# Mutating a nanobody against a Crp/Fnr regulator

The starting design is a nanobody that sits across loops and strands of its target, a Crp/Fnr family transcriptional regulator from Chloroflexota.

Target sequence: MQTVLECLSRAPVFEKLSDADRVELVGRASRKVHERGEVICWQGELWANVAYIVSGQAEWVMVSPEGKRQVVFNLGACEVVWGHSIFDDQPMPASLEVAQRVELLIWPREVVVPIVSRNPQAVWETGRVLVNYMRHVREVVYGFAFHPVAGRLARLLLNHYQHAEGDSAPRDLTLDQMADTIGTTRELVSRTLHRFADEGLIRVNRVELAFLDREKLETIAGGAER

Starting nanobody: EVQLVESGGGLVQPGGSLRLSCAASGFTFSDAPSAWYRQAPGKGRELVAGIQSSGKTKYADSVKGRFTISRDNAKNTLYLQMNSLRPEDTAVYYCAAHDPRKSPGDPGRIYWGQGTLVTVSS

Here is the predicted structure of the unmutated complex.
């Protein structure tokens, strides 16, 4: 497969292999086809394999205990997927799901690791791949950090001031009390309150709080509901 | 509108057996991958067994040889036969189905039942 060898010569880790080792790798692959909607690897499975996508589209998907799906990575042709279980023998943190019919080559750890290990620079490159995964996950987590605070703060305000009729109520929660109640910092509470005010959801100062768009604030609070 | 309803949980002695059922409405099990998960107190949900639309199955190592996932397409029902039960199998068991109906930009959804409690008493 000339196109496969060409793609592997440019893929992280595999680009550091000798030409002979890349040819050996291709020759020892198993070819699999998966239809749209199939699960290549299940979250919670011990999956110590490397897969190369010849064609199609796949997604790494995490599932919350509440059943929400979060796509972490989208993967297409010429991309290589490393099962986390290869490195630590722990269950996969995410499912690999088929978005568009996939043809892939797959190798078990027992085939890939010896070949990669003969090439010290390729071994080093596995570290760079893992760091890139970590950096991407960090950005996703950073985004969620602000959403959970905003949702919890919105719920706190709506519950605490639920009996306030009209435009305003006396403010009887300090920033520190809000932060302690929702499990965050005073600084994040302050920033989030200012963002709510800038977006026209509330008006707030040291002495009063008023809801300007209760419906929108309820929507934000619903996203953090536990 | 999809509903998944589990049944068959209960209290059982170590070494006993249970059969869990998951009836679907608004969804056809043969169309998409489906699975049984379980959640013990204080732990995340873990895969117990999965079945592809093709019928291929996978099992967690801790249940392999003791549990069998299957489905009856005529009854649109997913099953988990649990044999040689151990106290470690005590958990809430959830039926799950992957809805692959996606548009561009739509991540899709996993549907869950409400769960059925299995208790393996000492």
């Amino acid at each position: 497969m000339q196109t496969v060898l060409e793609c592997l010569s440019r893929a992280p880790v595999f680009e550091k292999l000798s030409d002979a080792d890349r040819v050996e790798l291709v020759g020892r692959a198993s070819r699999k086809v998966h239809e749209r909607g199939e699960v290549i690897c299940w979250q919670g499975e011990l999956w110590a394999n490397v897969a190369y996508i010849v064609s199609g589209q796949a997604e790494w998907v995490m599932v919350s205990p509440e059943g929400k799906r979060q796509v972490v990575f989208n993967l297409g042709a010429c991309e290589v997927v490393w099962g986390h279980s290869i490195f630590d023998d722990q269950p996969m943190p995410a499912s690999l799901e088929v978005a568009q019919r996939v043809e892939l080559l797959i190798w078990p750890r027992e085939v890939v690791v010896p070949i990669v290990s003969r090439n010290p620079q390729a071994v080093w490159e596995t570290g760079r791949v893992l760091v890139n995964y970590m950096r991407h996950v960090r950005e996703v987590v950073y985004g969620f950090a602000f959403h959970p605070v905003a949702g919890r703060l919105a719920r706190l305000l709506l519950n605490h001031y639920q009996h306030a009729e009209g435009d305003s109520a006396p403010r009887d929660l300090t920033l520190d009390q809000m932060a302690d109640t929702i499990g965050t910092t005073r600084e994040l509470v302050s920033r989030t309150l200012h963002r709510f005010a800038d977006e026209g959801l509330i008006r707030v100062n040291r002495v009063e709080l008023a809801f300007l768009d209760r419906e929108k604030l309820e929507t934000i609070a619903g996203g953090a509901e536990r | 509108e999809v509903q998944l309803v589990e049944s068959g949980g209960g209290l059982v002695q170590p070494g006993g057996s249970l059969r869990l059922s998951c009836a679907a409405s608004g969804f056809t099990f043969s169309d998409a991958p489906s699975a049984w998960y379980r959640q013990a107190p204080g732990k995340g949900r873990e895969l117990v067994a999965g079945i592809q639309s093709s019928g291929k199955t996978k099992y967690a190592d801790s249940v392999k040889g003791r549990f069998t996932i299957s489905r009856d397409n005529a009854k649109n029902t997913l099953y988990l036969q649990m044999n040689s039960l151990r106290p470690e199998d005590t958990a809430v068991y959830y039926c799950a189905a992957h809805d692959p109906r996606k548009s561009p930009g739509d991540p899709g959804r996993i549907y869950w039942g409400q769960g059925t409690l299995v208790t393996v008493s000492s």

Numbering runs sequentially along each chain, with no antibody scheme. Every structure and outcome here is a computational prediction, untested by experiment.

The nanobody's P33, A35, L47 and H98 gather around target W42. In CDR2, Q52 and K58 hydrogen-bond to the backbone of the same target loop. Nanobody I110 and W112 rest against target V63, while framework R45 meets target P65.

Each variant is built on the best design so far, called the template, and compared with it.

## S53P

S53P, in CDR2, scores below the template. The serine only grazes target E38, yet with proline the nanobody has no reliable pose. Proline restricts the backbone, so it may distort the loop that positions neighboring Q52.

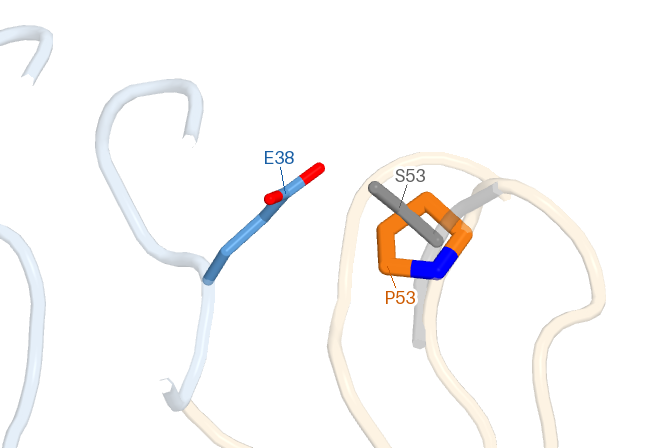
S53P near target E38, with the variant overlaid on the template's pose, the old side chain in gray, the new in orange and the target in blue. Only one of the repeated predictions is pictured each time, with dashes for its possible hydrogen bonds; the discussion ignores those that don't recur across predictions.

## P33L/S53H

Computed binding goes down with P33L/S53H. In the template, P33 of CDR1 nestles against target G37, E38, V39 and W42, with S53 at the edge of the interface. Larger side chains may crowd this loop, but the variant cannot be placed with confidence, and either mutation could be responsible.

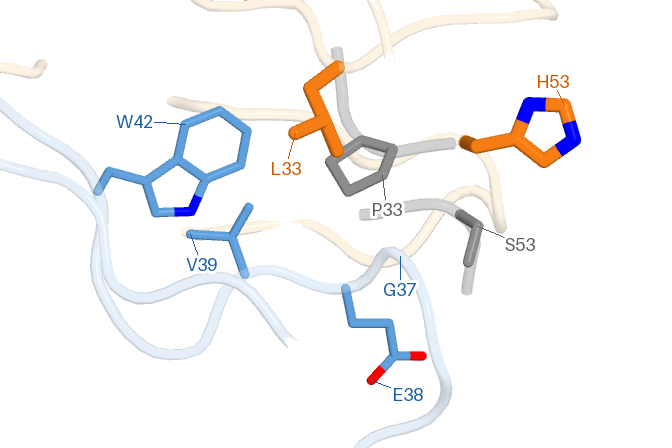
P33L/S53H beside target G37, E38, V39 and W42.

## K58W/H98M

The calculation disfavors K58W/H98M. Nanobody K58 ordinarily hydrogen-bonds to the backbone of target I40 and forms a salt bridge with target E45, while H98 in CDR3 hydrogen-bonds to target E97. Tryptophan cannot supply lysine's charge, which is one plausible cost. The new pose is uncertain, however, and the two effects cannot be separated.

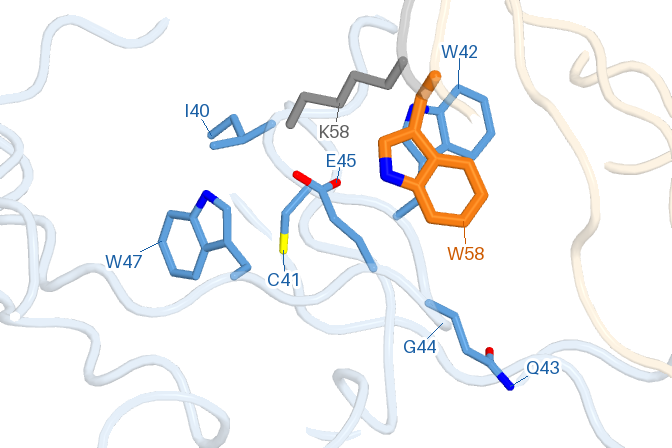
K58W with target I40 through E45, and W47.

## H98I

On its own, H98I scores below the template. Besides its bond to target E97, the histidine lies against target V39 and W42. Isoleucine is nonpolar and branches close to the backbone, so it may give up the polar contact without fitting well enough to compensate. No dependable pose is available to confirm this.

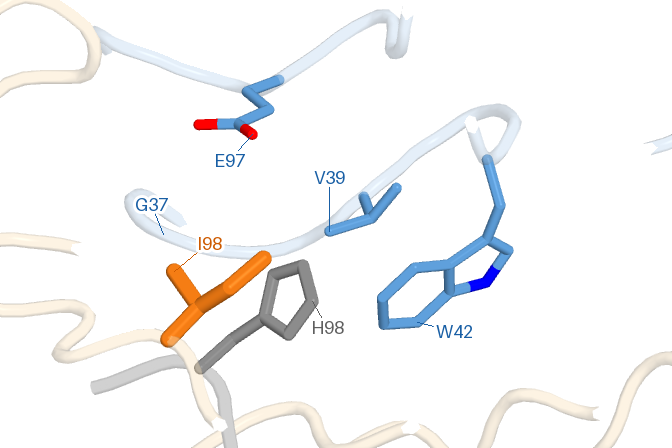
H98I among target G37, V39, W42 and E97.

## P33A/I110V

With P33A/I110V, computed binding goes down sharply. Both mutations trim nanobody side chains that touch the target, P33 at the W42 loop and I110 at V63. Thinning both hydrophobic contacts at once could explain why no clear binding arrangement emerges.

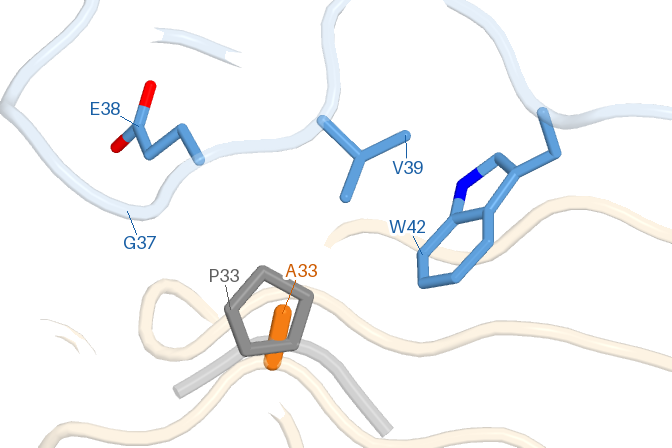
P33A next to target G37, E38, V39 and W42.

## Q52F

Q52F is strongly disfavored by the calculation. The CDR2 glutamine hydrogen-bonds to the backbone of target V39, which a phenylalanine side chain cannot do. The variant's placement is unreliable, so the lost bond and the ring's bulk both remain possible causes.

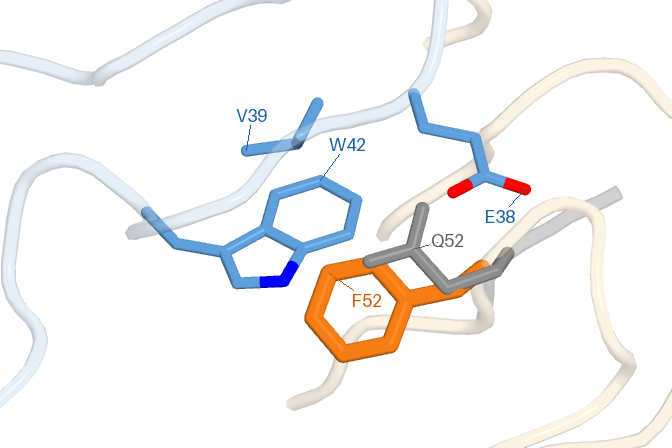
Q52F overlaid on the template's pose, with target E38, V39 and W42.

## R109Y/I110Q

The CDR3 pair R109Y/I110Q scores far below the template. Beforehand, nanobody R109 just brushes target R69, and I110 leans on target V63. The variant removes a positive charge and puts a polar amide at a hydrophobic contact. Either might hurt, and the pose is too uncertain to say which.

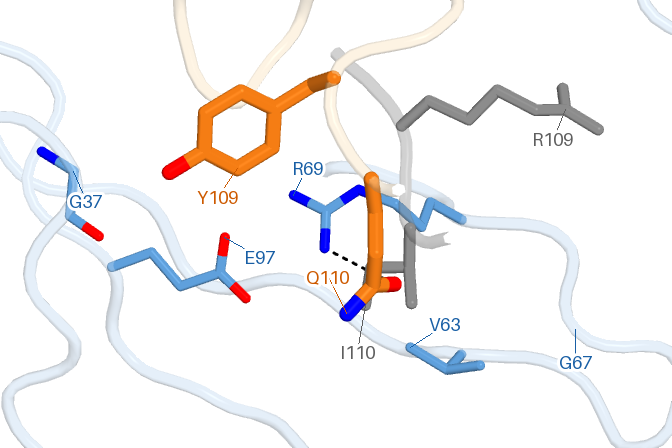
R109Y/I110Q with target G37, V63, G67, R69 and E97.

## H98L/I110F

Computed binding goes up sharply with H98L/I110F, and this variant becomes the template. Nanobody L98 loses histidine's hydrogen bond but lies against target V39, W42 and E97. F110 keeps the contact with target V63 and extends to target R69, whose long, flat-tipped side chain suits an aromatic partner.

Elsewhere, nanobody P104 now touches target E59 and E97, and its backbone hydrogen-bonds to target R69, while nanobody P33 loses contact with target V39. This suggests that CDR3 settles into a better fit. Leucine's shape may work where isoleucine's does not, or F110 may offset a cost at position 98. Neither mutation is tested alone.

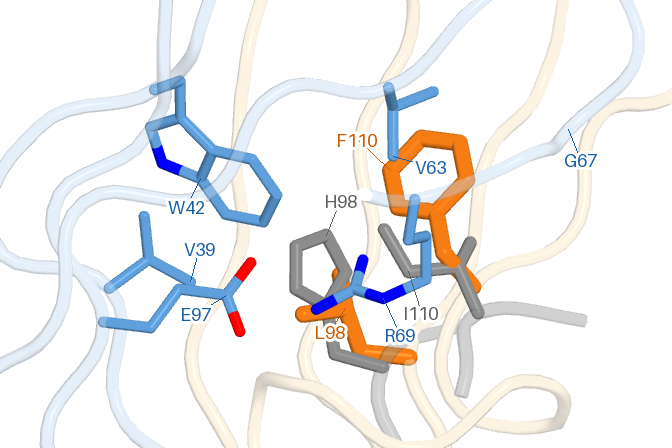
H98L/I110F against target V39, W42, V63, G67, R69 and E97.

## Q52F/R109H

Q52F/R109H scores far below the new template. In that template, nanobody R109 forms a salt bridge with target E97 and hydrogen-bonds to the backbone of target G37, despite lying against the target's positive R69. Histidine is shorter and mostly neutral, so it probably cannot keep these links. No trustworthy pose results, but Q52F was already very costly alone and could account for the drop.

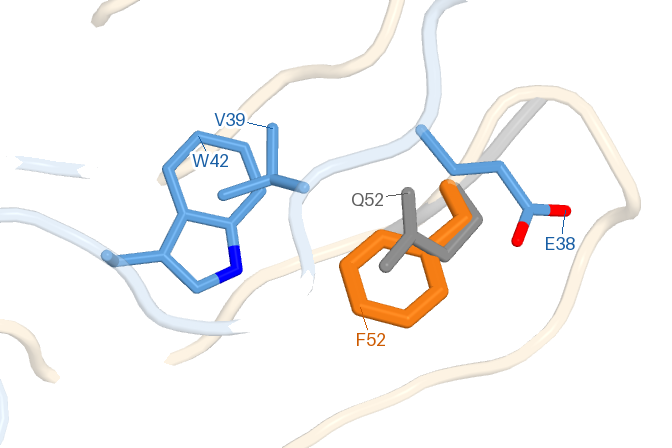
Q52F superimposed on the template's pose, beside target E38, V39 and W42.

## P33F/F110M

The calculation heavily disfavors P33F/F110M. The nanobody's compact proline against target W42 becomes a bulky ring, while its ring against target V63 and R69 becomes a flexible chain. The variant finds no convincing pose. Both replacements are hydrophobic, which suggests that shape matters at one or both sites.

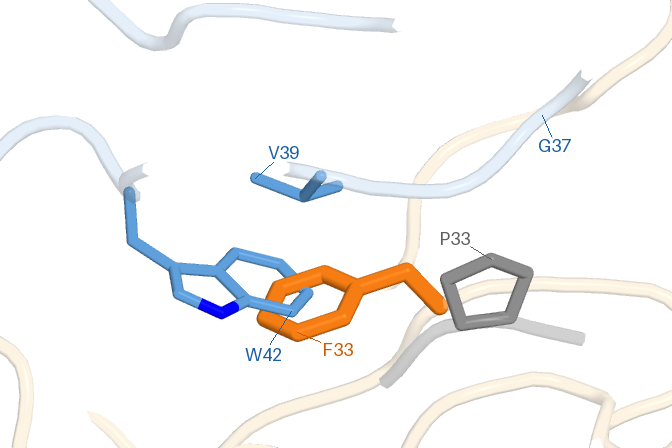
P33F laid onto the template's pose, with target G37, V39 and W42.

## A35V/S54D

A35V/S54D sends computed binding down steeply. Nanobody V35 touches target W42, as the alanine does. In CDR2, S54 only skims target E38, but D54 brings a negative charge close to that glutamate. Repulsion is a likely explanation, although valine's extra bulk may contribute.

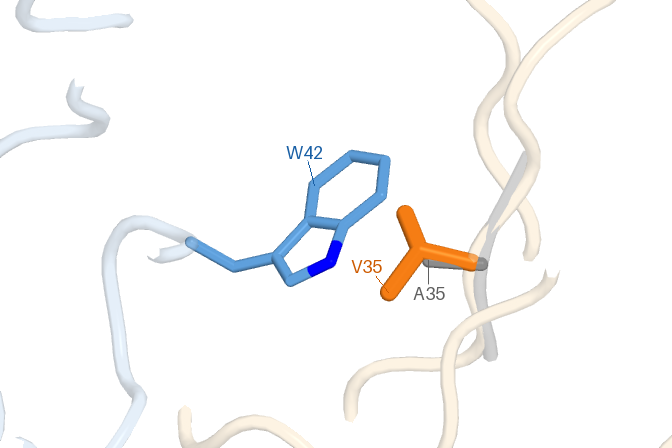
A35V beside target W42.

## F29L

F29L scores about level with the template and is not kept. Neither side chain at this CDR1 position makes a lasting contact with the target, which fits the lack of effect.

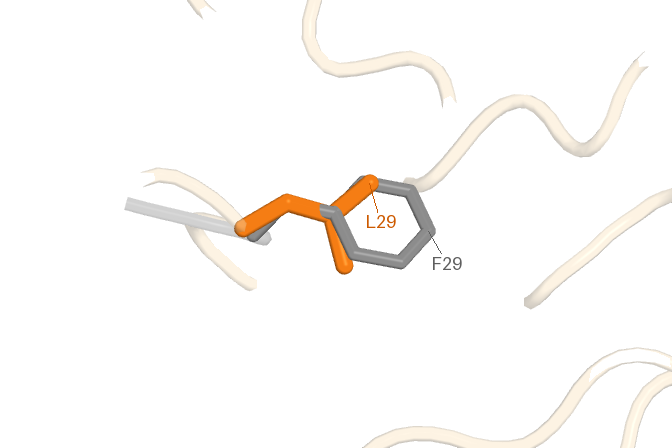
F29L, with no target residue near enough to draw.

## S34V/P104V

S34V/P104V is disfavored by the calculation. Nanobody position 34 hardly reaches target W42 with either residue. P104, however, touches target E59, E97 and A99 and bonds through its backbone to target R69, whereas V104 holds no consistent contact.

Nanobody L98 also leaves target W42, and R109 loses its bond to target G37, though P33 regains target V39. The losses point to a rearranged CDR3, without clearing S34V.

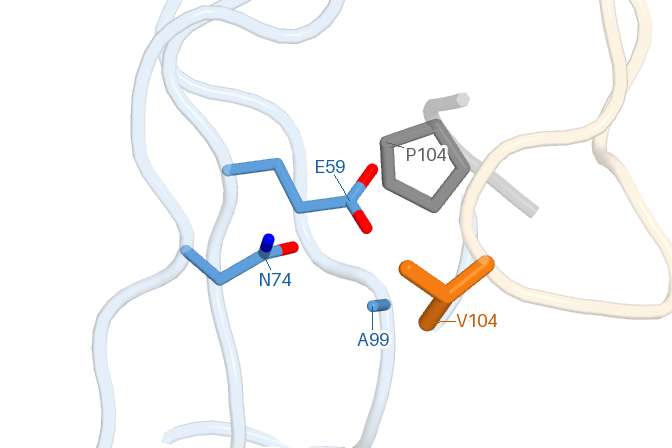
P104V with target E59, N74 and A99, the template overlaid on the new pose.

## K56S

Computed binding is essentially unchanged by K56S, so the template stays. Neither the lysine nor the serine at this CDR2 position steadily engages the target. Nanobody R109 picks up packing against target G37, with no evident benefit.

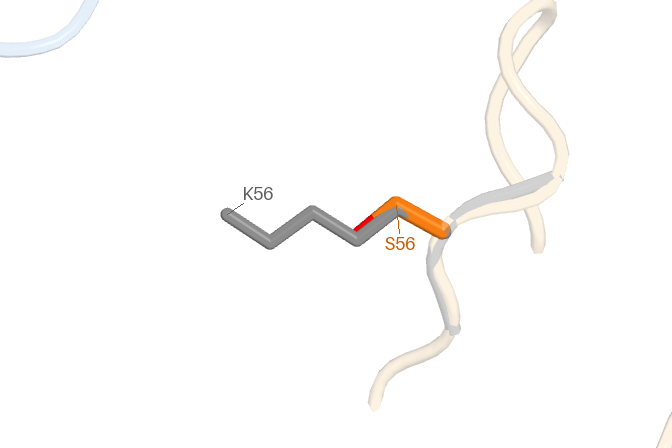
K56S, with the template overlaid on the new pose and no target residue close enough to show.

## D99L

D99L scores above the template and is carried forward. Neither residue at this CDR3 position makes a persistent target contact, so the effect appears indirect. Nanobody R101 gains a salt bridge with target E59, the P107 backbone hydrogen-bonds to target R69, and P33 returns to target V39. In exchange, nanobody L98 leaves target W42, and P104 gives up target E59 and R69.

Removing the aspartate may let the loop rearrange and free R101 to face the target, but the contacts do not establish the cause.

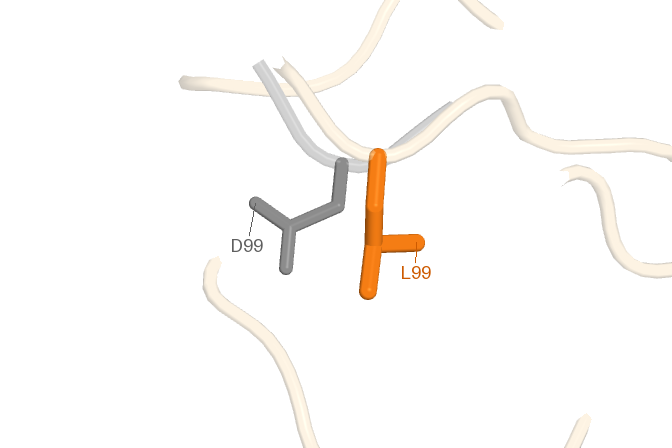
D99L, with the template superimposed on the new pose and no target residue within drawing range.

## The final design: H98L/D99L/I110F

The best design overall carries H98L/D99L/I110F, all in CDR3. It scores far above the starting nanobody, and its interface is predicted with moderate confidence.

Final sequence: EVQLVESGGGLVQPGGSLRLSCAASGFTFSDAPSAWYRQAPGKGRELVAGIQSSGKTKYADSVKGRFTISRDNAKNTLYLQMNSLRPEDTAVYYCAALLPRKSPGDPGRFYWGQGTLVTVSS

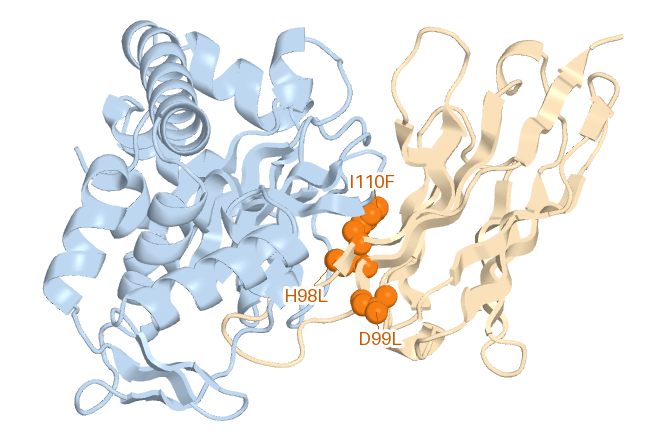
The final complex, with the target in pale blue, the nanobody in pale orange and the H98L/D99L/I110F side chains as orange spheres.

## What this target wants from a binder

Around target W42, the predictions favor compact residues at nanobody P33 and A35, supported by L47. The backbone of that target loop suits polar partners: nanobody Q52, K58 and Y37 bond to target V39, I40 and Q43 respectively, and K58 also pairs with target E45.

Near target V63, the favored residues are aromatic, with nanobody F110 extending to target R69 and W112 to target P65. Leucine is favored at nanobody position 98 alongside F110, and over aspartate at position 99. The resulting CDR3 offers a positive R101 to target E59 and E97, and the backbones of P107 and G108 to target R69.

The single mutations to avoid in the nanobody are Q52F above all, then S53P and H98I. With less certainty, because they come in pairs, the predictions also argue against replacing P33, K58, P104 or R109, putting valine, glutamine or methionine at 110, and placing an acid at 54 beside target E38.